Client: A tyrosine near the end of my target's chain sits amid leucines and isoleucines at the site my nanobody covers. The target is a Bacteroidota 3'-5' exonuclease, possibly just one domain.

Target: MTYPETISKEELAQLPKAVYTGKIIVVRDEETLDEWLPLLQKSPIIGFDTETKPNFKKGEVNGIALLQLATSDIALLIKVKELGLPRKLLNFLQNPNFIKVGAAIHDDIKSLKKIRRFTPEGFIDLQSIVPEHGITSVSVRKMAGIVLRVKVSKSQQLSNWDLPDLSEAQQQYAAIDAWACQQIYIKLLKSKIPQ

Starting nanobody: QVQLQESGGGSVQPGGSLTLSCAASGYTRNTYFMGWFRQAPGKENEGVAAIFIRNGVATYADSVKGRFTISRDNAKDTVYLRMNSLKPEDTAIYYCASIELRKRKHGHKRYWGQGTQVTVSS

Structure prediction before any mutation:
């Protein structure tokens, strides 16, 4: 299977819109985490992303508001400013038996370490994977268009992720970004590398 | 360096069975995936079956579900593909593959075997 190197804005606009149809769980406390994390761990590959309130003012620094972990069946939207990184979540992030897949994840991992120290294990950055498939577009939207043939919206990208309640649109957006990374990697694993 | 050696290919009549094996050498603790791909004449390469080494979870292409079983020998670094109810459309070169996680840049390294021919015909 060969993939195009890039995708135009016009082609991307014509693709069907991505919709997350799994169960979305907003996680604010350890009880909810303990209930739902094991169901996520039924998959060896989990989509990974974070959201931060944008910095609109000079000198403003916002920490991570949301950590997303997603499979096709379930997406956990973890409000890390409320929950922190409790031991069970840290154990997951340090466990190489579960592959966490994201795009441009270096800063995400660095920012999570500011909340609590841990040794990340099992992380995959799609930006390190897609070149072996002839793909030079490295944004999630373009990679999803190229590999999955779907349009991932960016409509909530600059929304306020620090708000106490996430809107339905924010929840869909956050779940889709993480889930798309999982799905891109799974499909690339099934593809032969061009020679 | 991981090296993969396939065996067990051959010719069989429709409805027959074959078992492929893939012996791995030079593997590391960072190997997380082993699986089978196939390429039929004039067709694109497709993933057939895979097993995640540490938790034993298996996945299959829709075209082979219920007919093929991937398994791993815990005492050896060998995976097997048991192929039952073979059809002419299963005729292909079957390749073993493995994937090793790489810490630098959060990448992976993929390794391939040389392939083994499976032919299903009268």
């Amino acid at each position: 299977m060969t993939y195009p190197e890039t995708i135009s804005k016009e082609e991307l606009a014509q693709l069907p819109k991505a919709v997350y149809t799994g169960k979305i769980i907003v996680v604010r406390d350890e009880e909810t985490l303990d209930e739902w994390l094991p169901l996520l761990q039924k998959s060896p590959i989990i989509g990974f992303d974070t959201e931060t309130k944008p910095n609109f003012k000079k000198g403003e620094v916002n920490g991570i508001a949301l950590l997303q972990l997603a499979t096709s069946d379930i997406a956990l939207l973890i409000k890390v400013k409320e929950l922190g990184l409790p031991r069970k979540l840290l154990n997951f992030l340090q466990n190489p038996n579960f592959i966490k897949v994201g795009a441009a994840i270096h800063d995400d991992i660095k920012s999570l370490k500011k909340i609590r120290r841990f040794t990340p294990e099992g992380f995959i950055d799609l930006q390190s994977i897609v070149p072996e498939h002839g793909i030079t577009s490295v944004s999630v939207r373009k990679m999803a268009g190229i590999v999955l043939r779907v349009k991932v919206s960016k409509s909530q990208q600059l929304s306020n992720w620090d708000l106490p309640d996430l809107s339905e649109a924010q929840q869909q957006y956050a779940a889709i970004d993480a889930w798309a990374c999982q799905q891109i990697y799974i499909k690339l694993l099934k593809s032969k590398i061009p020679q | 360096q991981v090296q993969l050696q396939e065996s067990g290919g051959g010719s069989v009549q429709p409805g027959g069975s074959l078992t492929l094996s893939c012996a791995a050498s030079g593997y590391t603790r960072n190997t997380y995936f082993m699986g089978w791909f196939r390429q039929a004449p004039g067709k694109e390469n497709e993933g057939v079956a895979a097993i995640f080494i540490r938790n034993g979870v298996a996945t299959y292409a829709d075209s082979v579900k219920g007919r093929f079983t991937i398994s791993r020998d815990n005492a050896k670094d060998t995976v097997y593909l048991r192929m039952n109810s073979l059809k002419p459309e299963d005729t292909a070169i079957y390749y073993c593959a493995s994937i090793e996680l790489r810490k630098r840049k959060h990448g992976h390294k993929r390794y391939w075997g040389q392939g083994t021919q499976v032919t299903v015909s009268s």

Consultant: That is target Y185, numbering each chain sequentially rather than by an antibody scheme. Binder Y32 in CDR1 and H108 in CDR3 hydrogen-bond to it, while CDR2 lies by target P44. Every structure and verdict here comes from prediction, not measurement.

Client: Is the F33Y, I99R, R110N mutant better, worse or tied with the start?

Consultant: Far worse, as predicted, with no reliable placement on the target. Originally, binder F33 grazes target L189, binder I99 rests on it, and R110 hydrogen-bonds to the target backbone at L188, L189 and S191. Asparagine may be too short for that, but no swap is isolated.

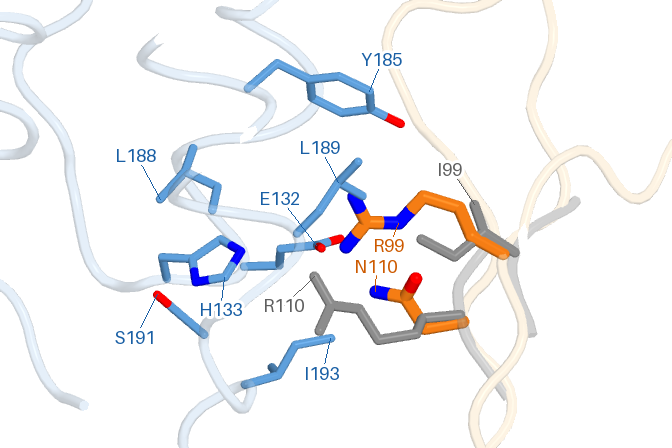
R110N and I99R, overlaid on the earlier pose near target L188, L189 and S191, with old side chains gray, new ones orange and target residues blue. Each close-up shows one of several predicted models, with close polar atoms joined by dashes; the discussion ignores those that don't recur across predictions.

Client: Does F33I with H108L improve complementarity?

Consultant: No, predicted binding worsens sharply, and no trustworthy pose emerges. Binder H108 lies against target I129 and hydrogen-bonds to E132 and Y185, bonds a leucine side chain cannot make. F33I may contribute too.

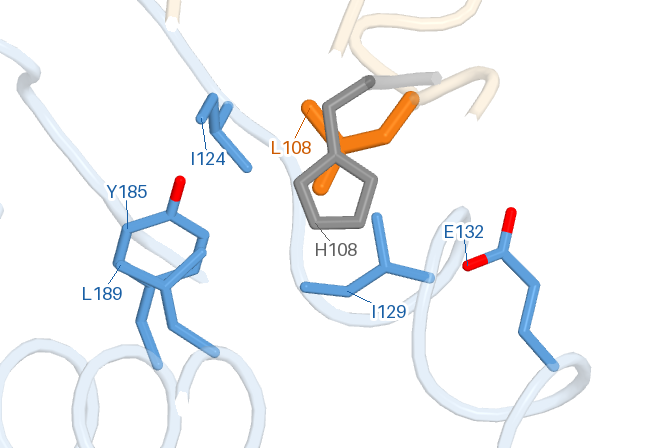
H108L beside target I129, E132 and Y185.

Client: What happens to affinity with H108M alone?

Consultant: Predicted affinity falls steeply, again without a dependable pose. This single swap suggests that hydrophobic bulk cannot replace histidine's bonds to target E132 and Y185.

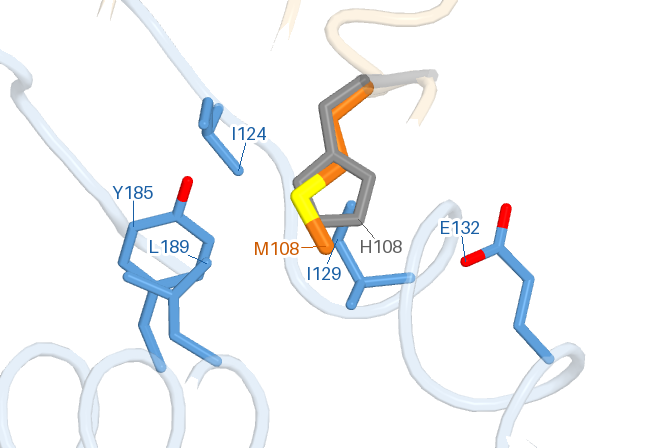
H108M beside target I129, E132 and Y185.

Client: Would Y32A, F33E and R110P raise or lower binding?

Consultant: Lower it greatly, the prediction says, leaving the pose uncertain. Alanine removes the ring that meets target I99 and Y185, glutamate brings charge near target L189, and proline cannot donate arginine's hydrogen bonds. Any of these could be responsible.

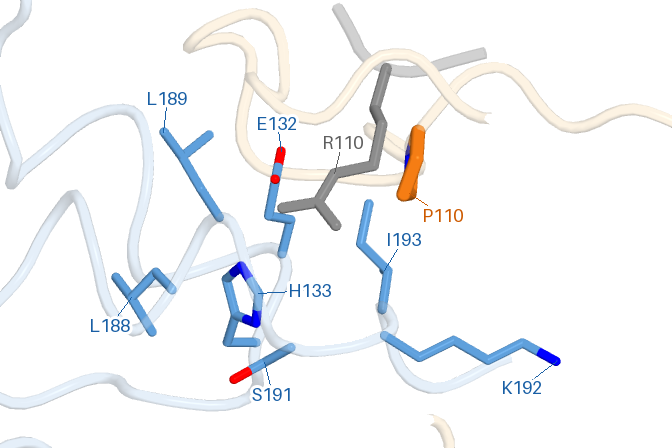
R110P, overlaid on the earlier pose near target L188, L189 and S191.

Client: Does I99L with H106Y strengthen binding?

Consultant: No, predicted binding stays about the same, so the start remains the current lead. Binder L99 meets target L189 as isoleucine does. Binder Y106 keeps the backbone bond to target D125 and adds contact with I109, without evident net benefit.

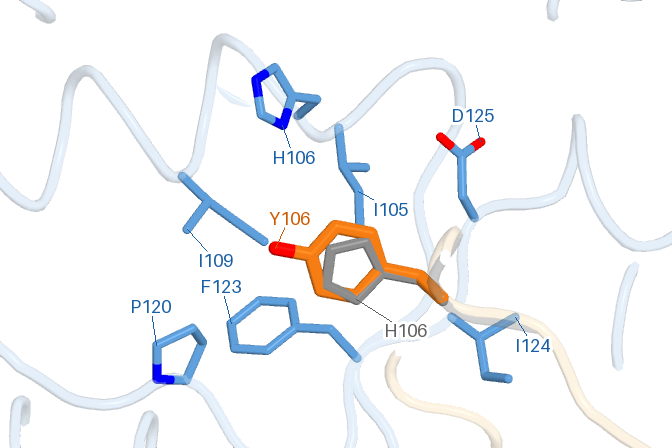
H106Y among target I105, I109, F123 and D125.

Client: Should I prioritize F52L, L101R and K105F?

Consultant: No, predicted binding falls a long way. Binder F52 sits against target P44 and I45, whereas leucine only brushes P44 and N97. Binder R101 trades hydrophobic contact with target I99 and I124 for a salt bridge to E121. Binder 105 keeps its backbone bond to target S128, though R110 loses its bond to S191. Lost packing plausibly outweighs the new bridge.

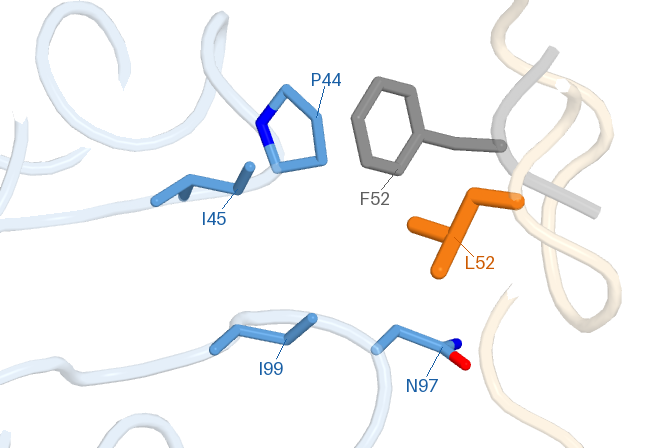
F52L near target P44, I45 and N97.

Client: How would you tag Y32F with H106Y: better, worse or tie?

Consultant: Better, by prediction, and it becomes the current lead. Binder F32 gives up the hydrogen bond to target Y185 but packs against it, still touching target I99. Binder Y106 extends to target H106 and I109, although binder R110 loses some contacts. Added packing may explain the gain, but neither swap is tested alone.

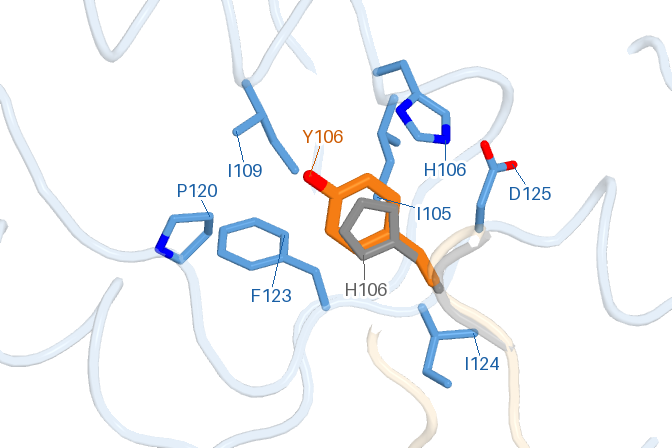
Binder H106Y among target I105, H106, I109 and F123.

Client: Does R54K improve the fit?

Consultant: No, modelled binding is essentially unchanged, and the swap is not kept. Either long, positive side chain leans on target N97.

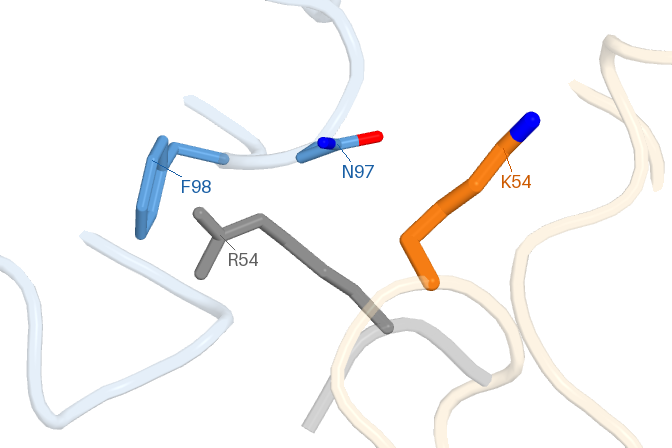
R54K beside target N97 and F98.

Client: How does affinity respond to K105H with H108Y?

Consultant: It is predicted to drop heavily. Binder H105 retains the backbone bond to target S128. Binder Y108 still bonds to target E132 and touches Y185, but no longer hydrogen-bonds to it. Perhaps only the smaller histidine ring suits both partners.

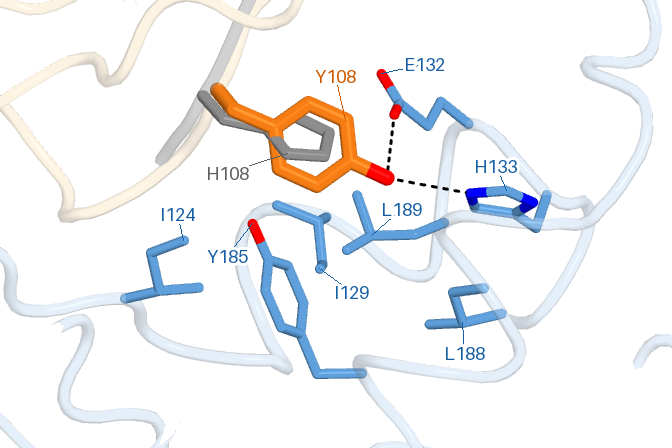
H108Y beside target I129, E132 and Y185.

Client: Relative to the current lead, would R54G, I99V and R104K raise or lower binding?

Consultant: Raise it, the prediction says, and all three carry forward. Binder G54 nearly lets go of target N97, position 99 still only skims target Y185 and L189, and 104 has no lasting contact either way. Those contacts don't explain the gain. It may be indirect: binder N45 and R110 gain bonds to the target backbone at K192 and S191, respectively.

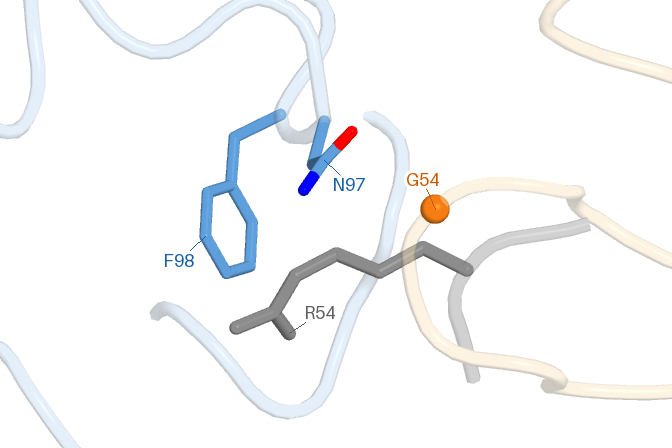
R54G beside target N97 and F98.

Client: Is binding stronger with G54Y and K105H?

Consultant: No, it is computed to stay about level, so the current lead stands. Binder Y54 adds packing against target N97 and F98, while V57 loses target P44. Binder 105 again holds target S128 through its backbone, which presumably asks little of the side chain.

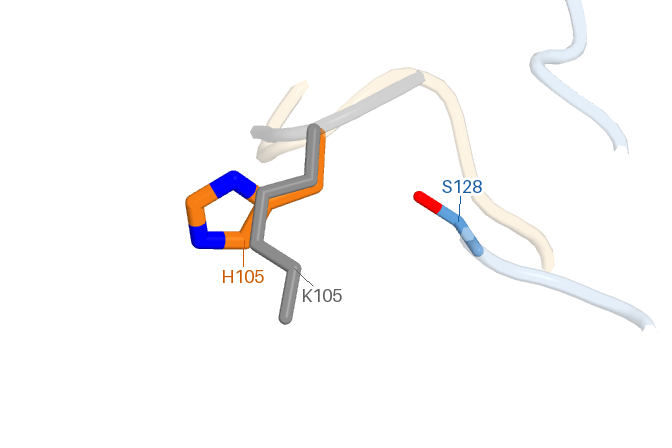
K105H beside target S128.

Client: Does the F52M, K105L, G107W mutant deserve priority?

Consultant: No, expected binding is far lower. Binder M52 keeps target P44 but loses I45, L105 keeps the S128 bond, and W107, despite its bulk, only skims the target as glycine does. Binder F32 also leaves target Y185. The missing ring at 52 or crowding at 107 could be the cause.

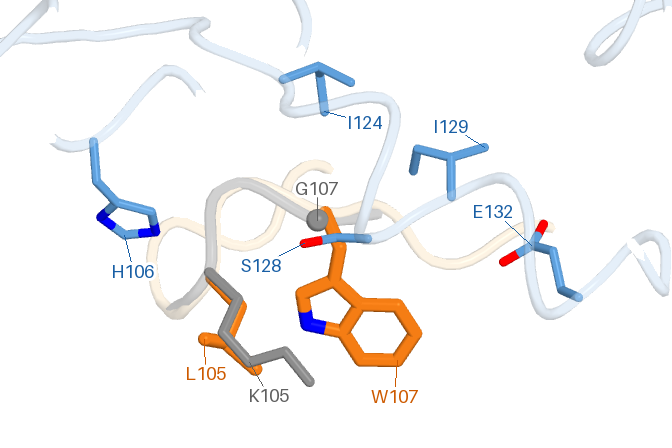
G107W and K105L near target I124, S128 and I129.

Client: Is R110M better, worse or a tie?

Consultant: Worse, in the prediction. In the current lead, binder R110 forms a salt bridge with target E132 and bonds to the backbone of L188, L189 and S191. Methionine merely rests against target K192. Arginine's charged tip probably suits the carbonyls exposed at this helix end.

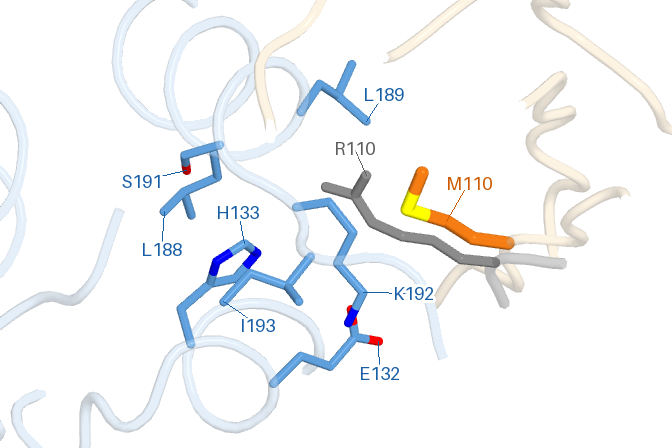
R110M near target E132, L189, S191 and K192.

Client: Do F32L, F33K and K103N improve complementarity?

Consultant: No, predicted binding worsens. Binder L32 still meets target I99 and Y185, and K33 still meets L189, but N103 forfeits the salt bridge to target E121. That loss may matter, as may replacing two aromatic rings.

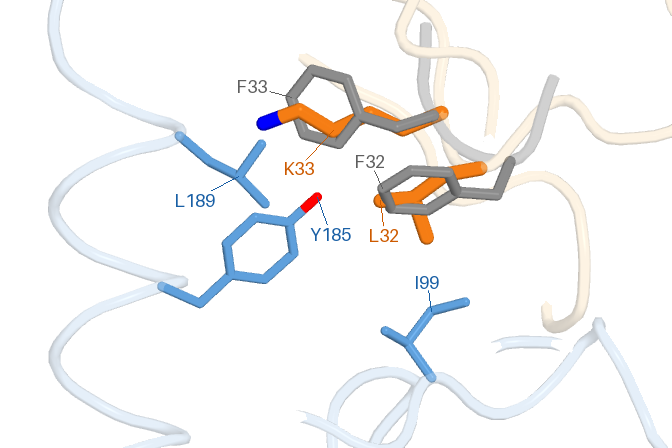
F32L and F33K against target I99, Y185 and L189.

Client: What do G54R, N55T and H108L do to affinity?

Consultant: Predicted affinity plunges, and the binder has no convincing placement. Binder G54 and N55 hardly touch the target beforehand, whereas H108 bonds to target E132 and Y185. Given H108M, losing histidine is the likeliest cause.

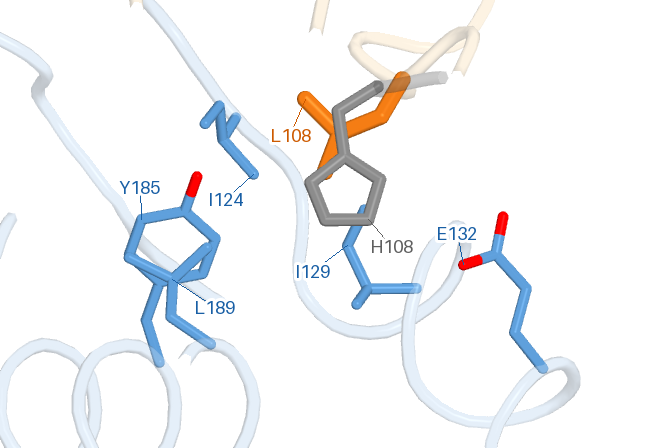
H108L near target I129, E132 and Y185.

Client: Would you expect G54L, V99K and L101R to raise or lower binding?

Consultant: Lower it substantially, on the prediction. Binder L54 gains packing with target P96 and N97, and K99 with L189. However, binder R101 abandons target I99 and I124 for G122, and R110 loses its bonds to target L188 and L189. New charges probably suit this hydrophobic surface poorly.

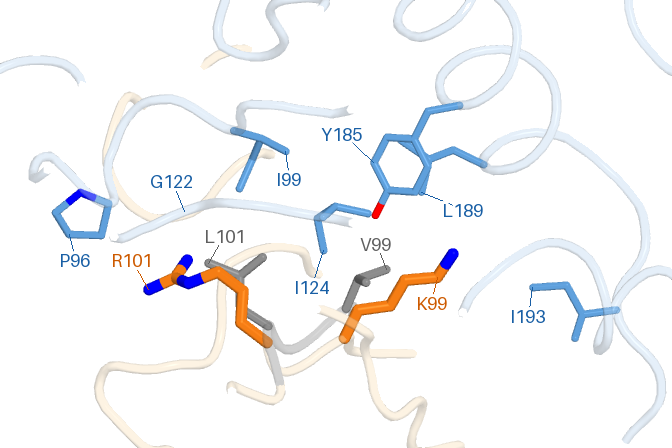
L101R and V99K near target I99, G122, I124 and L189.

Client: Does N55T alone strengthen binding?

Consultant: Yes, predicted binding strengthens, making this the current lead. Binder N55 only grazes target Q41, P44 and F98, while threonine settles against P44 and F98. Its methyl group plausibly suits those nonpolar rings.

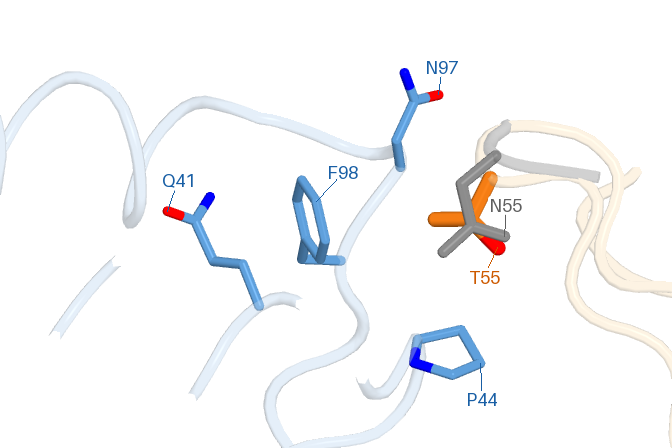
N55T beside target Q41, P44 and F98.

Client: Should I prioritize Y106P with G107Q?

Consultant: No, predicted binding falls. Binder P106 keeps a backbone bond to target D125 but loses I105, I109 and F123, and Q107 makes only glancing contact, like glycine. Losing tyrosine's broad packing may be responsible, though the swaps are not separated.

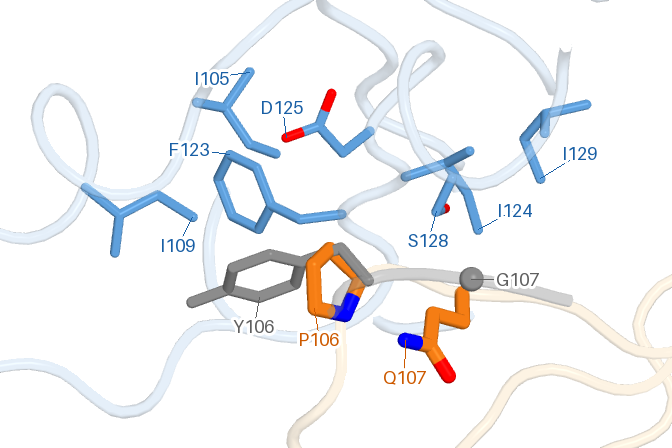
Y106P and G107Q near target I105, I109, F123 and D125.

Client: Which design comes out best overall?

Consultant: The one carrying Y32F, R54G, N55T, I99V, R104K and H106Y. It is predicted to be far better than the start, with a confidently modelled interface.

Its sequence: QVQLQESGGGSVQPGGSLTLSCAASGYTRNTFFMGWFRQAPGKENEGVAAIFIGTGVATYADSVKGRFTISRDNAKDTVYLRMNSLKPEDTAIYYCASVELRKKKYGHKRYWGQGTQVTVSS

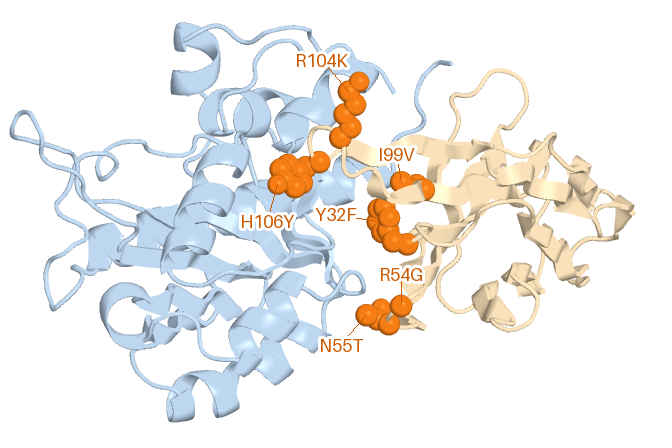
The whole final complex, with the target pale blue, the binder pale orange and side chains that differ from the start as orange spheres.

Client: So what does this target want from a binder?

Consultant: The predictions favor two polar anchors: histidine at binder 108, bonding to target E132 and Y185, and arginine at 110, reaching target E132 and the backbone around L189. Single swaps support both, as well as threonine at 55 against target P44 and F98.

Combined swaps give less certain support to the surrounding contacts: binder F32 on target I99 and Y185, F52 on P44 and I45, L101 on I99 and I124, Y106 on I105, I109 and F123, and K103 paired with E121. Binder 54 appears tolerant, and 105 works through its backbone.

The predictions argue against replacing either anchor and, more tentatively, against putting positive charge at binder 99 or 101, removing the rings at 52 or 106, or enlarging G107.